# Reading the interface between a nanobody and a pectinesterase inhibitor domain

The surface this nanobody covers lies near the N-terminus of its target, a pectinesterase inhibitor domain-containing protein from Lamiales. It combines helical stretches bearing leucine and tyrosine side chains with an asparagine-rich loop between them. Nothing here was tested at the bench: the structures and all effects on binding are computed.

Target sequence: MIMKIHATKPYNLINSTCLNSSYNNPNINYTFCTTSLHAAAPATATLHGLGATSVTLIVRNVTDTRRYTKRLMRNKKWDGYTRQCLADCFHLFSDAIPSAKQAMRDYDEERFNDANVEISSTMDAVSTCENGFKEGRGSSLVSPLKKRNEDLFQLSAMALSVMRMIQTGSA

Starting nanobody: EVQLVESGGGLVQAGESLRLSCAASGSTSDISVMGWYRQPPGKQREGVAAISNDDVTLYAESVKGRFAISKANAKNTVYLQMNSLRPEDTAVYYCKVTKGTRFYWGQGTQVTVSS

Residues are numbered sequentially along each chain, not by an antibody scheme. Each trial makes one or more replacements in the nanobody and is compared with the working design, the best one so far.

## V33L

What happens when V33, in CDR1, grows into leucine? The variant is predicted to bind far more weakly. Valine rests against the target's L19 and Y30, whereas with leucine the model finds no reliable arrangement of the complex. Leucine is just as suited to a nonpolar surface, so its shape, forked farther from the backbone, may be the difficulty.

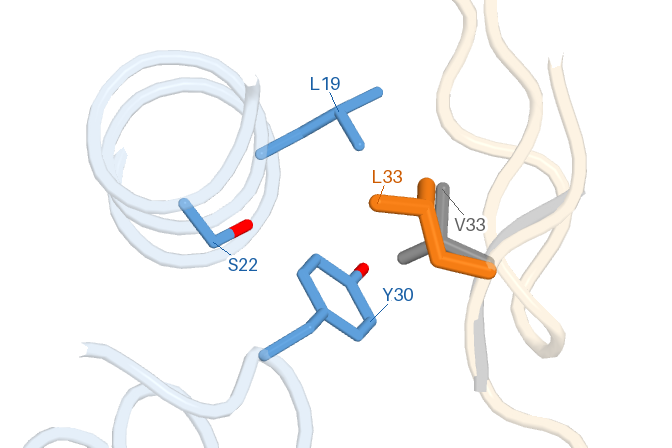
V33L laid onto the earlier design's pose near target L19, S22 and Y30, with the old side chain gray, the new one orange and target residues blue. The close-ups each come from a single predicted structure, whose polar contacts are dashed; some don't hold up in repeat predictions, and the text doesn't count them.

## S52V

How does valine fare in place of S52, in CDR2? It is predicted to bind much worse. Serine touches the target's Y30 and hydrogen-bonds to it. Valine has no hydroxyl to offer and needs more room, either of which could explain why the variant has no dependable docked structure.

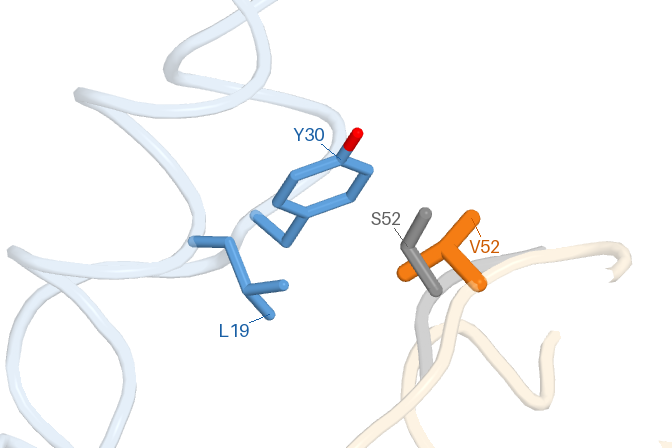
S52V laid onto the earlier design's pose, beside target L19 and Y30.

## V33I

And if position 33 takes isoleucine? This variant is predicted to bind more tightly and becomes the working design. I33 keeps valine's contacts with target L19 and Y30 and also reaches S22 and Y23. Elsewhere, the nanobody's S52, L58 and F103 pick up contacts, while its V48 loses a backbone hydrogen bond to target Y23. Isoleucine retains valine's branch next to the backbone and adds a carbon, so it plausibly fills space in a direction that leucine cannot.

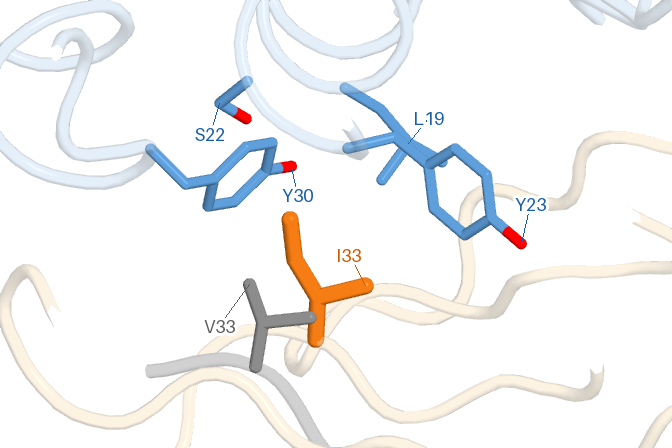
V33I with target L19, S22, Y23 and Y30.

## A50L

What does leucine do at A50, in CDR2? The design is predicted to bind worse. Alanine only grazes target L19 and Y23, while leucine lies against M3 and Y23. The added contact does not explain the loss, though a large side chain here may crowd the target tyrosine.

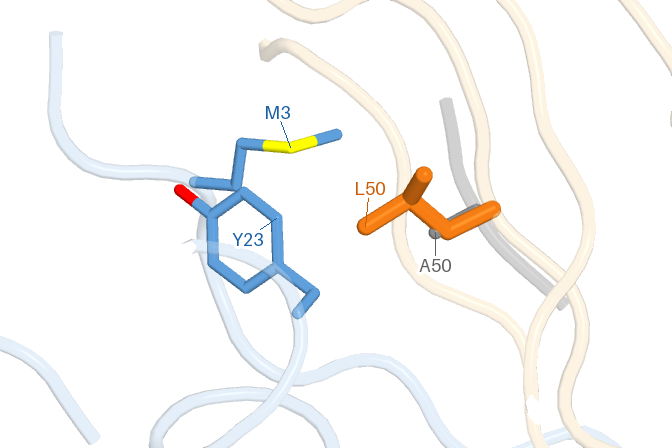
A50L with target M3 and Y23.

## L58I

Does it matter if L58, in CDR2, becomes its isomer isoleucine? It does: the variant is predicted to bind more weakly. Leucine spans target M3, I5, L19, N20 and Y23, and isoleucine gives up M3 and I5. The nanobody's A49 gains a backbone hydrogen bond to Y23, without making up the difference. Leucine's shape seems to suit this broad patch better.

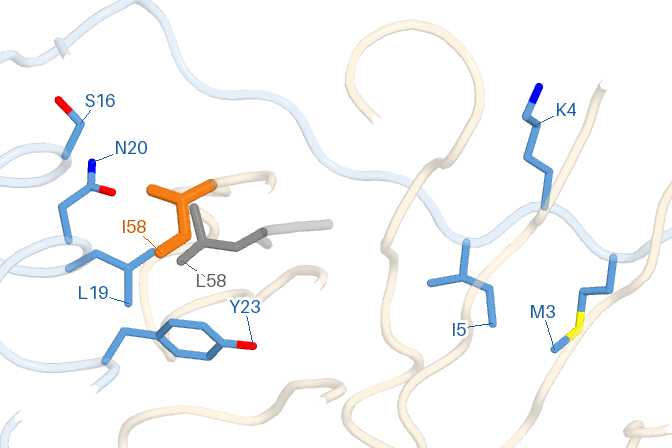
L58I with target M3, I5, L19, N20, Y23 and neighbors.

## T101L

What follows when T101, in CDR3, becomes leucine? The design is predicted to bind better, and L101 is carried forward alongside I33. Threonine just brushes the target's P26, but leucine settles against I28 and N29. A longer, nonpolar side chain probably covers loop surface that threonine leaves exposed.

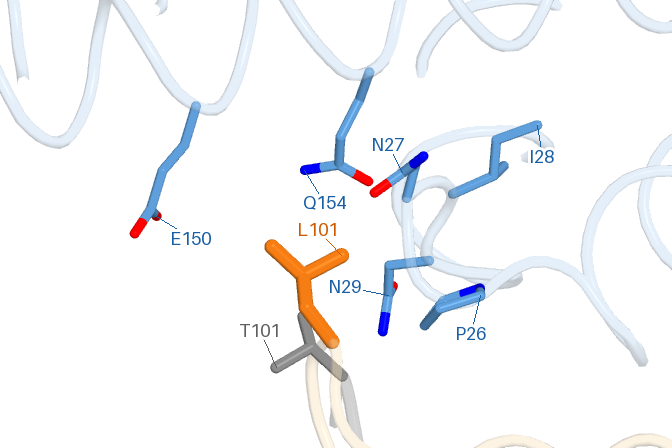
T101L with target P26, I28, N29 and neighbors.

## T57I+L58I

How do adjacent isoleucines fare in CDR2? The pair is predicted to bind far more weakly. T57 skims target T8 and L19; I57 contacts T8, and its backbone hydrogen-bonds to that of H6. I58 keeps leucine's current partners, target I5, L19 and Y23, and adds M3. The nanobody's W36 and A49 also gain backbone hydrogen bonds to Y23. These gains leave the outcome unexplained. L58I was unfavorable before, but the share due to T57I is unknown.

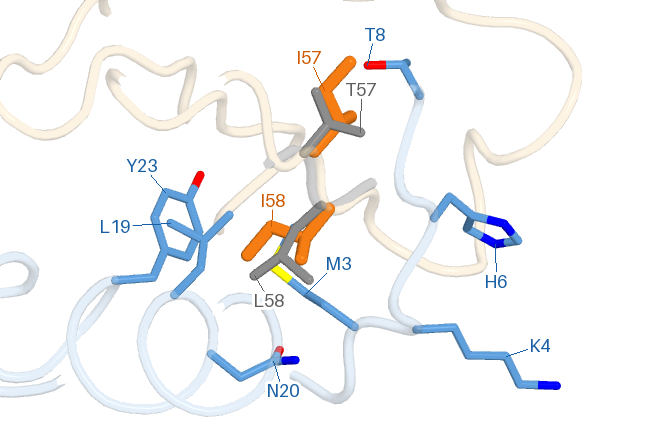
T57I+L58I with target M3, H6, T8, L19 and Y23 among the residues drawn.

## L58T+Y59N

What about smaller, polar residues at positions 58 and 59 of CDR2? This design is predicted to bind much worse. T58 still touches target L19 and hydrogen-bonds to N20, but loses leucine's contacts with I5 and Y23. Y59 makes a backbone hydrogen bond to target H6, whereas N59 has no lasting partner. Lost nonpolar cover is a likely cause, although the two replacements cannot be separated.

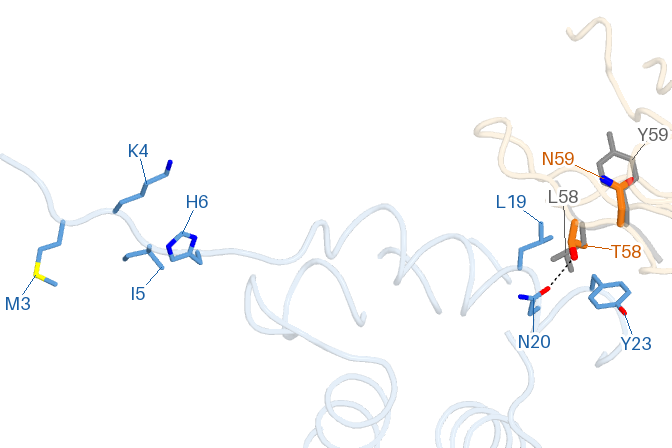
L58T+Y59N with target I5, H6, L19, N20, Y23 and neighbors.

## S32D+L101F

What comes of pairing aspartate in CDR1 with phenylalanine in CDR3? The combination is predicted to bind more tightly, and both replacements join the working design. S32 leans on target Y30, while D32 hydrogen-bonds to N29 and T31, whose amide and hydroxyl groups suit a carboxylate. At position 101, contact shifts from target I28 and N29 to N27 and Q154, so the ring bridges the loop and a helix distant in sequence. Either replacement, or both, could supply the gain.

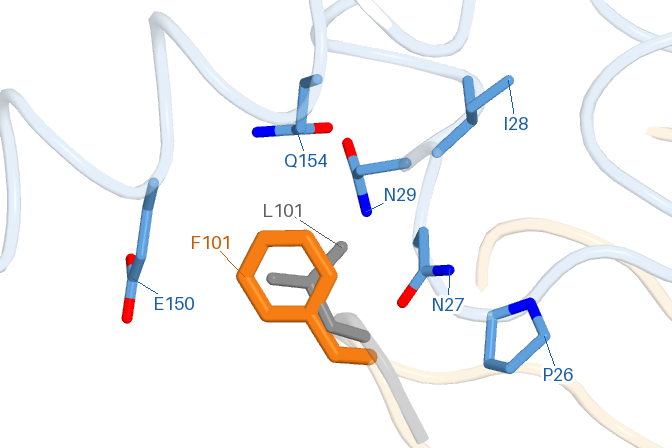
L101F with target N27, I28, N29, Q154 and neighbors.

## D55T+F103I

How does the design respond to threonine at 55, in CDR2, with isoleucine at 103, in CDR3? It is predicted to bind far worse. D55 forms a salt bridge with target K9, and neutral T55 makes no persistent contact. F103 lies along target N24, N25 and P26, of which I103 retains only P26. The W36 and A49 backbone hydrogen bonds to target Y23 reappear. Both replacements give something up, and this trial cannot apportion the cost.

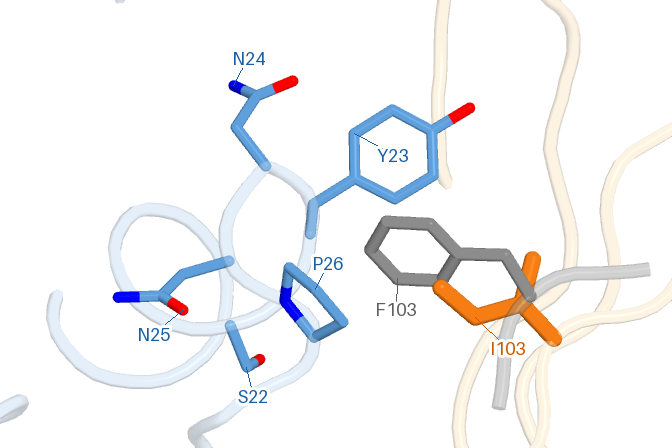
F103I with target N24, N25, P26 and neighbors.

## F101G

What if CDR3 has glycine in place of F101? The variant is predicted to bind more weakly. The ring's contacts with target N27 and Q154 vanish, leaving only a faint touch on P26. The nanobody's D32 also trades its hydrogen bond to target T31 for contact with Y30. This suggests that the ring contributes directly, and perhaps steadies nearby contacts too.

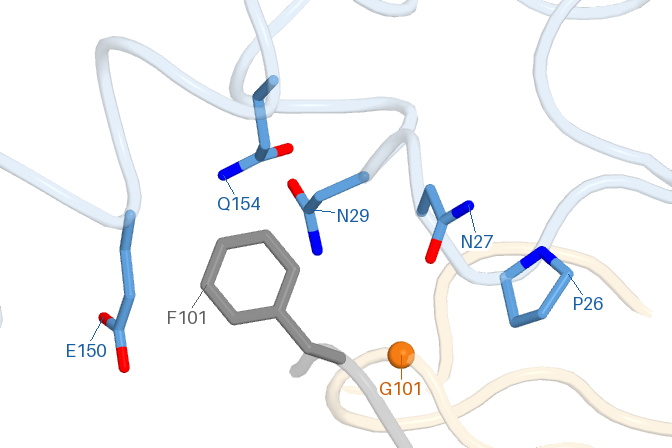
F101G with target P26, N27, Q154 and neighbors.

## F101Y+F103M

How do tyrosine and methionine compare with these two CDR3 phenylalanines? Together they are predicted to bind much more weakly. Y101 stays on target Q154, adds a hydrogen bond to it, and exchanges N27 for N29. M103 keeps P26 but loses N24 and N25, and the W36 and A49 backbones again bond to target Y23. The resemblance to D55T+F103I suggests that a flat ring matters at 103, though Y101 may share the responsibility.

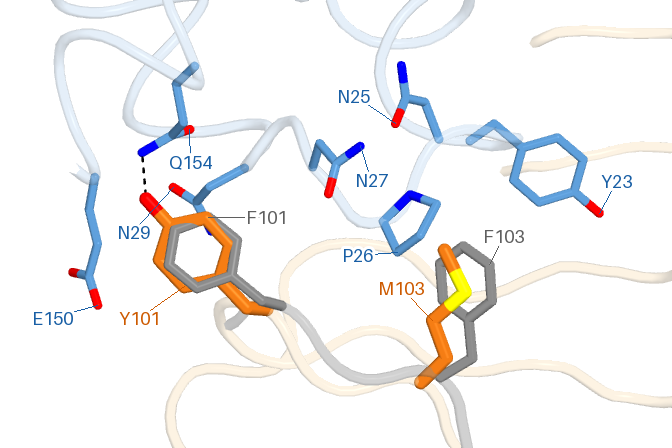
F101Y+F103M with target N25, P26, N27, N29, Q154 and neighbors.

## N53F

What does an aromatic ring do at N53, in CDR2? The design is predicted to bind about as well as before, so N53 stays. Asparagine touches target Y30 and hydrogen-bonds to T31; phenylalanine keeps only the Y30 contact. Either that hydrogen bond is worth little or the ring compensates for it.

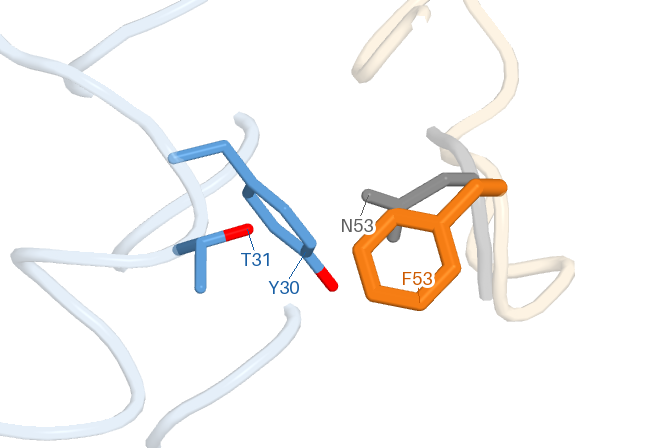
N53F with target Y30 and T31.

## F101S

How does serine fare at position 101? It is predicted to bind far worse. S101 loses target N27 and Q154 and merely brushes P26 and N29. New contacts from the nanobody's D32 to target Y30, and from K96 to Y23, do not compensate. With the threonine and glycine results, this points to a need for bulk, though the contacts do not show why serine costs more than glycine.

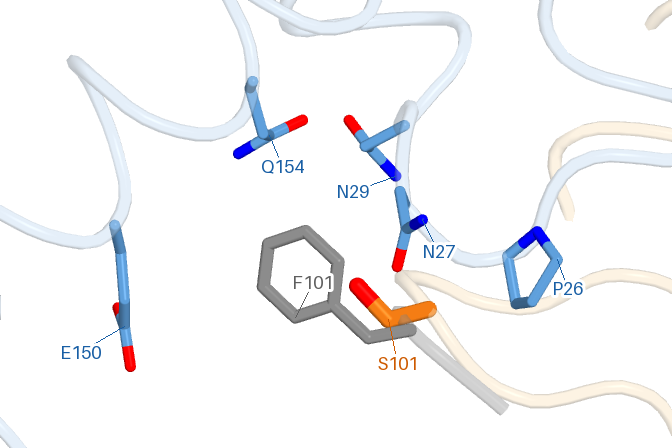
F101S with target P26, N27, N29, Q154 and neighbors.

## D55S

What happens when D55 alone is replaced, this time by serine? Predicted binding is essentially unchanged, and the working design keeps D55. The salt bridge with target K9 dwindles to a slight touch. Exposed charge pairs often add little because water competes for both partners. By inference, F103I is the likelier cause of the loss in D55T+F103I, although serine is not threonine.

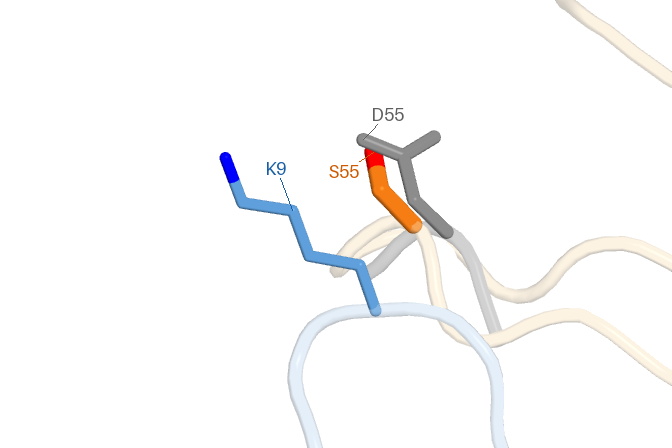
D55S with target K9.

## S52P

And if S52 becomes proline? The variant is predicted to bind far more weakly. P52 touches target L19 and Y30 but lacks serine's hydrogen bond to Y30, and the nanobody's V56 loses contact with L19. Proline also constrains the backbone. Since valine fared badly too, a small side chain with a hydroxyl appears to matter here.

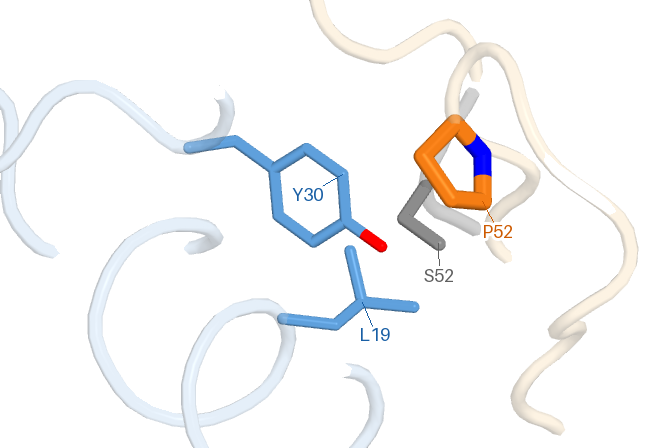
S52P with target L19 and Y30.

## The resulting design

The best design overall carries S32D+V33I+T101F. It is predicted to bind far more tightly than the starting nanobody, and its interface is modelled with confidence.

Final sequence: EVQLVESGGGLVQAGESLRLSCAASGSTSDIDIMGWYRQPPGKQREGVAAISNDDVTLYAESVKGRFAISKANAKNTVYLQMNSLRPEDTAVYYCKVTKGFRFYWGQGTQVTVSS

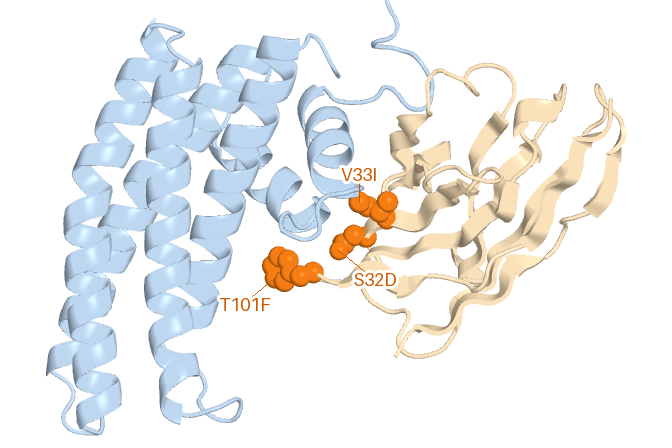
The final complex, with the target pale blue, the nanobody pale orange and side chains that differ from the start shown as orange spheres.

## What this target wants from a binder

The predictions favor closely fitted nonpolar side chains over target L19, Y23 and Y30: isoleucine at nanobody position 33, leucine at 58 and a small alanine at 50. Shape counts, since the leucine and isoleucine preferences run in opposite directions at 33 and 58.

Around target Y30, they favor serine at 52 as a hydrogen-bond partner. D32 bonds to target N29 and T31, though it was never tried alone. The nanobody's Y37, D54, V56, K96 and G100 also contact the target, but remain untested.

Along the target's asparagine-rich loop, the predictions favor a bulky nonpolar residue at 101, with phenylalanine reaching N27 and Q154. They probably also favor phenylalanine at 103, over N24, N25 and P26, although it was only replaced in combinations. Positions 53 and 55 look more tolerant.

On these predictions, avoid leucine at 33 or 50, valine or proline at 52, isoleucine at 58 and small residues at 101. Extra contacts alone are a poor guide, as several variants gain hydrogen bonds and are still predicted to bind worse.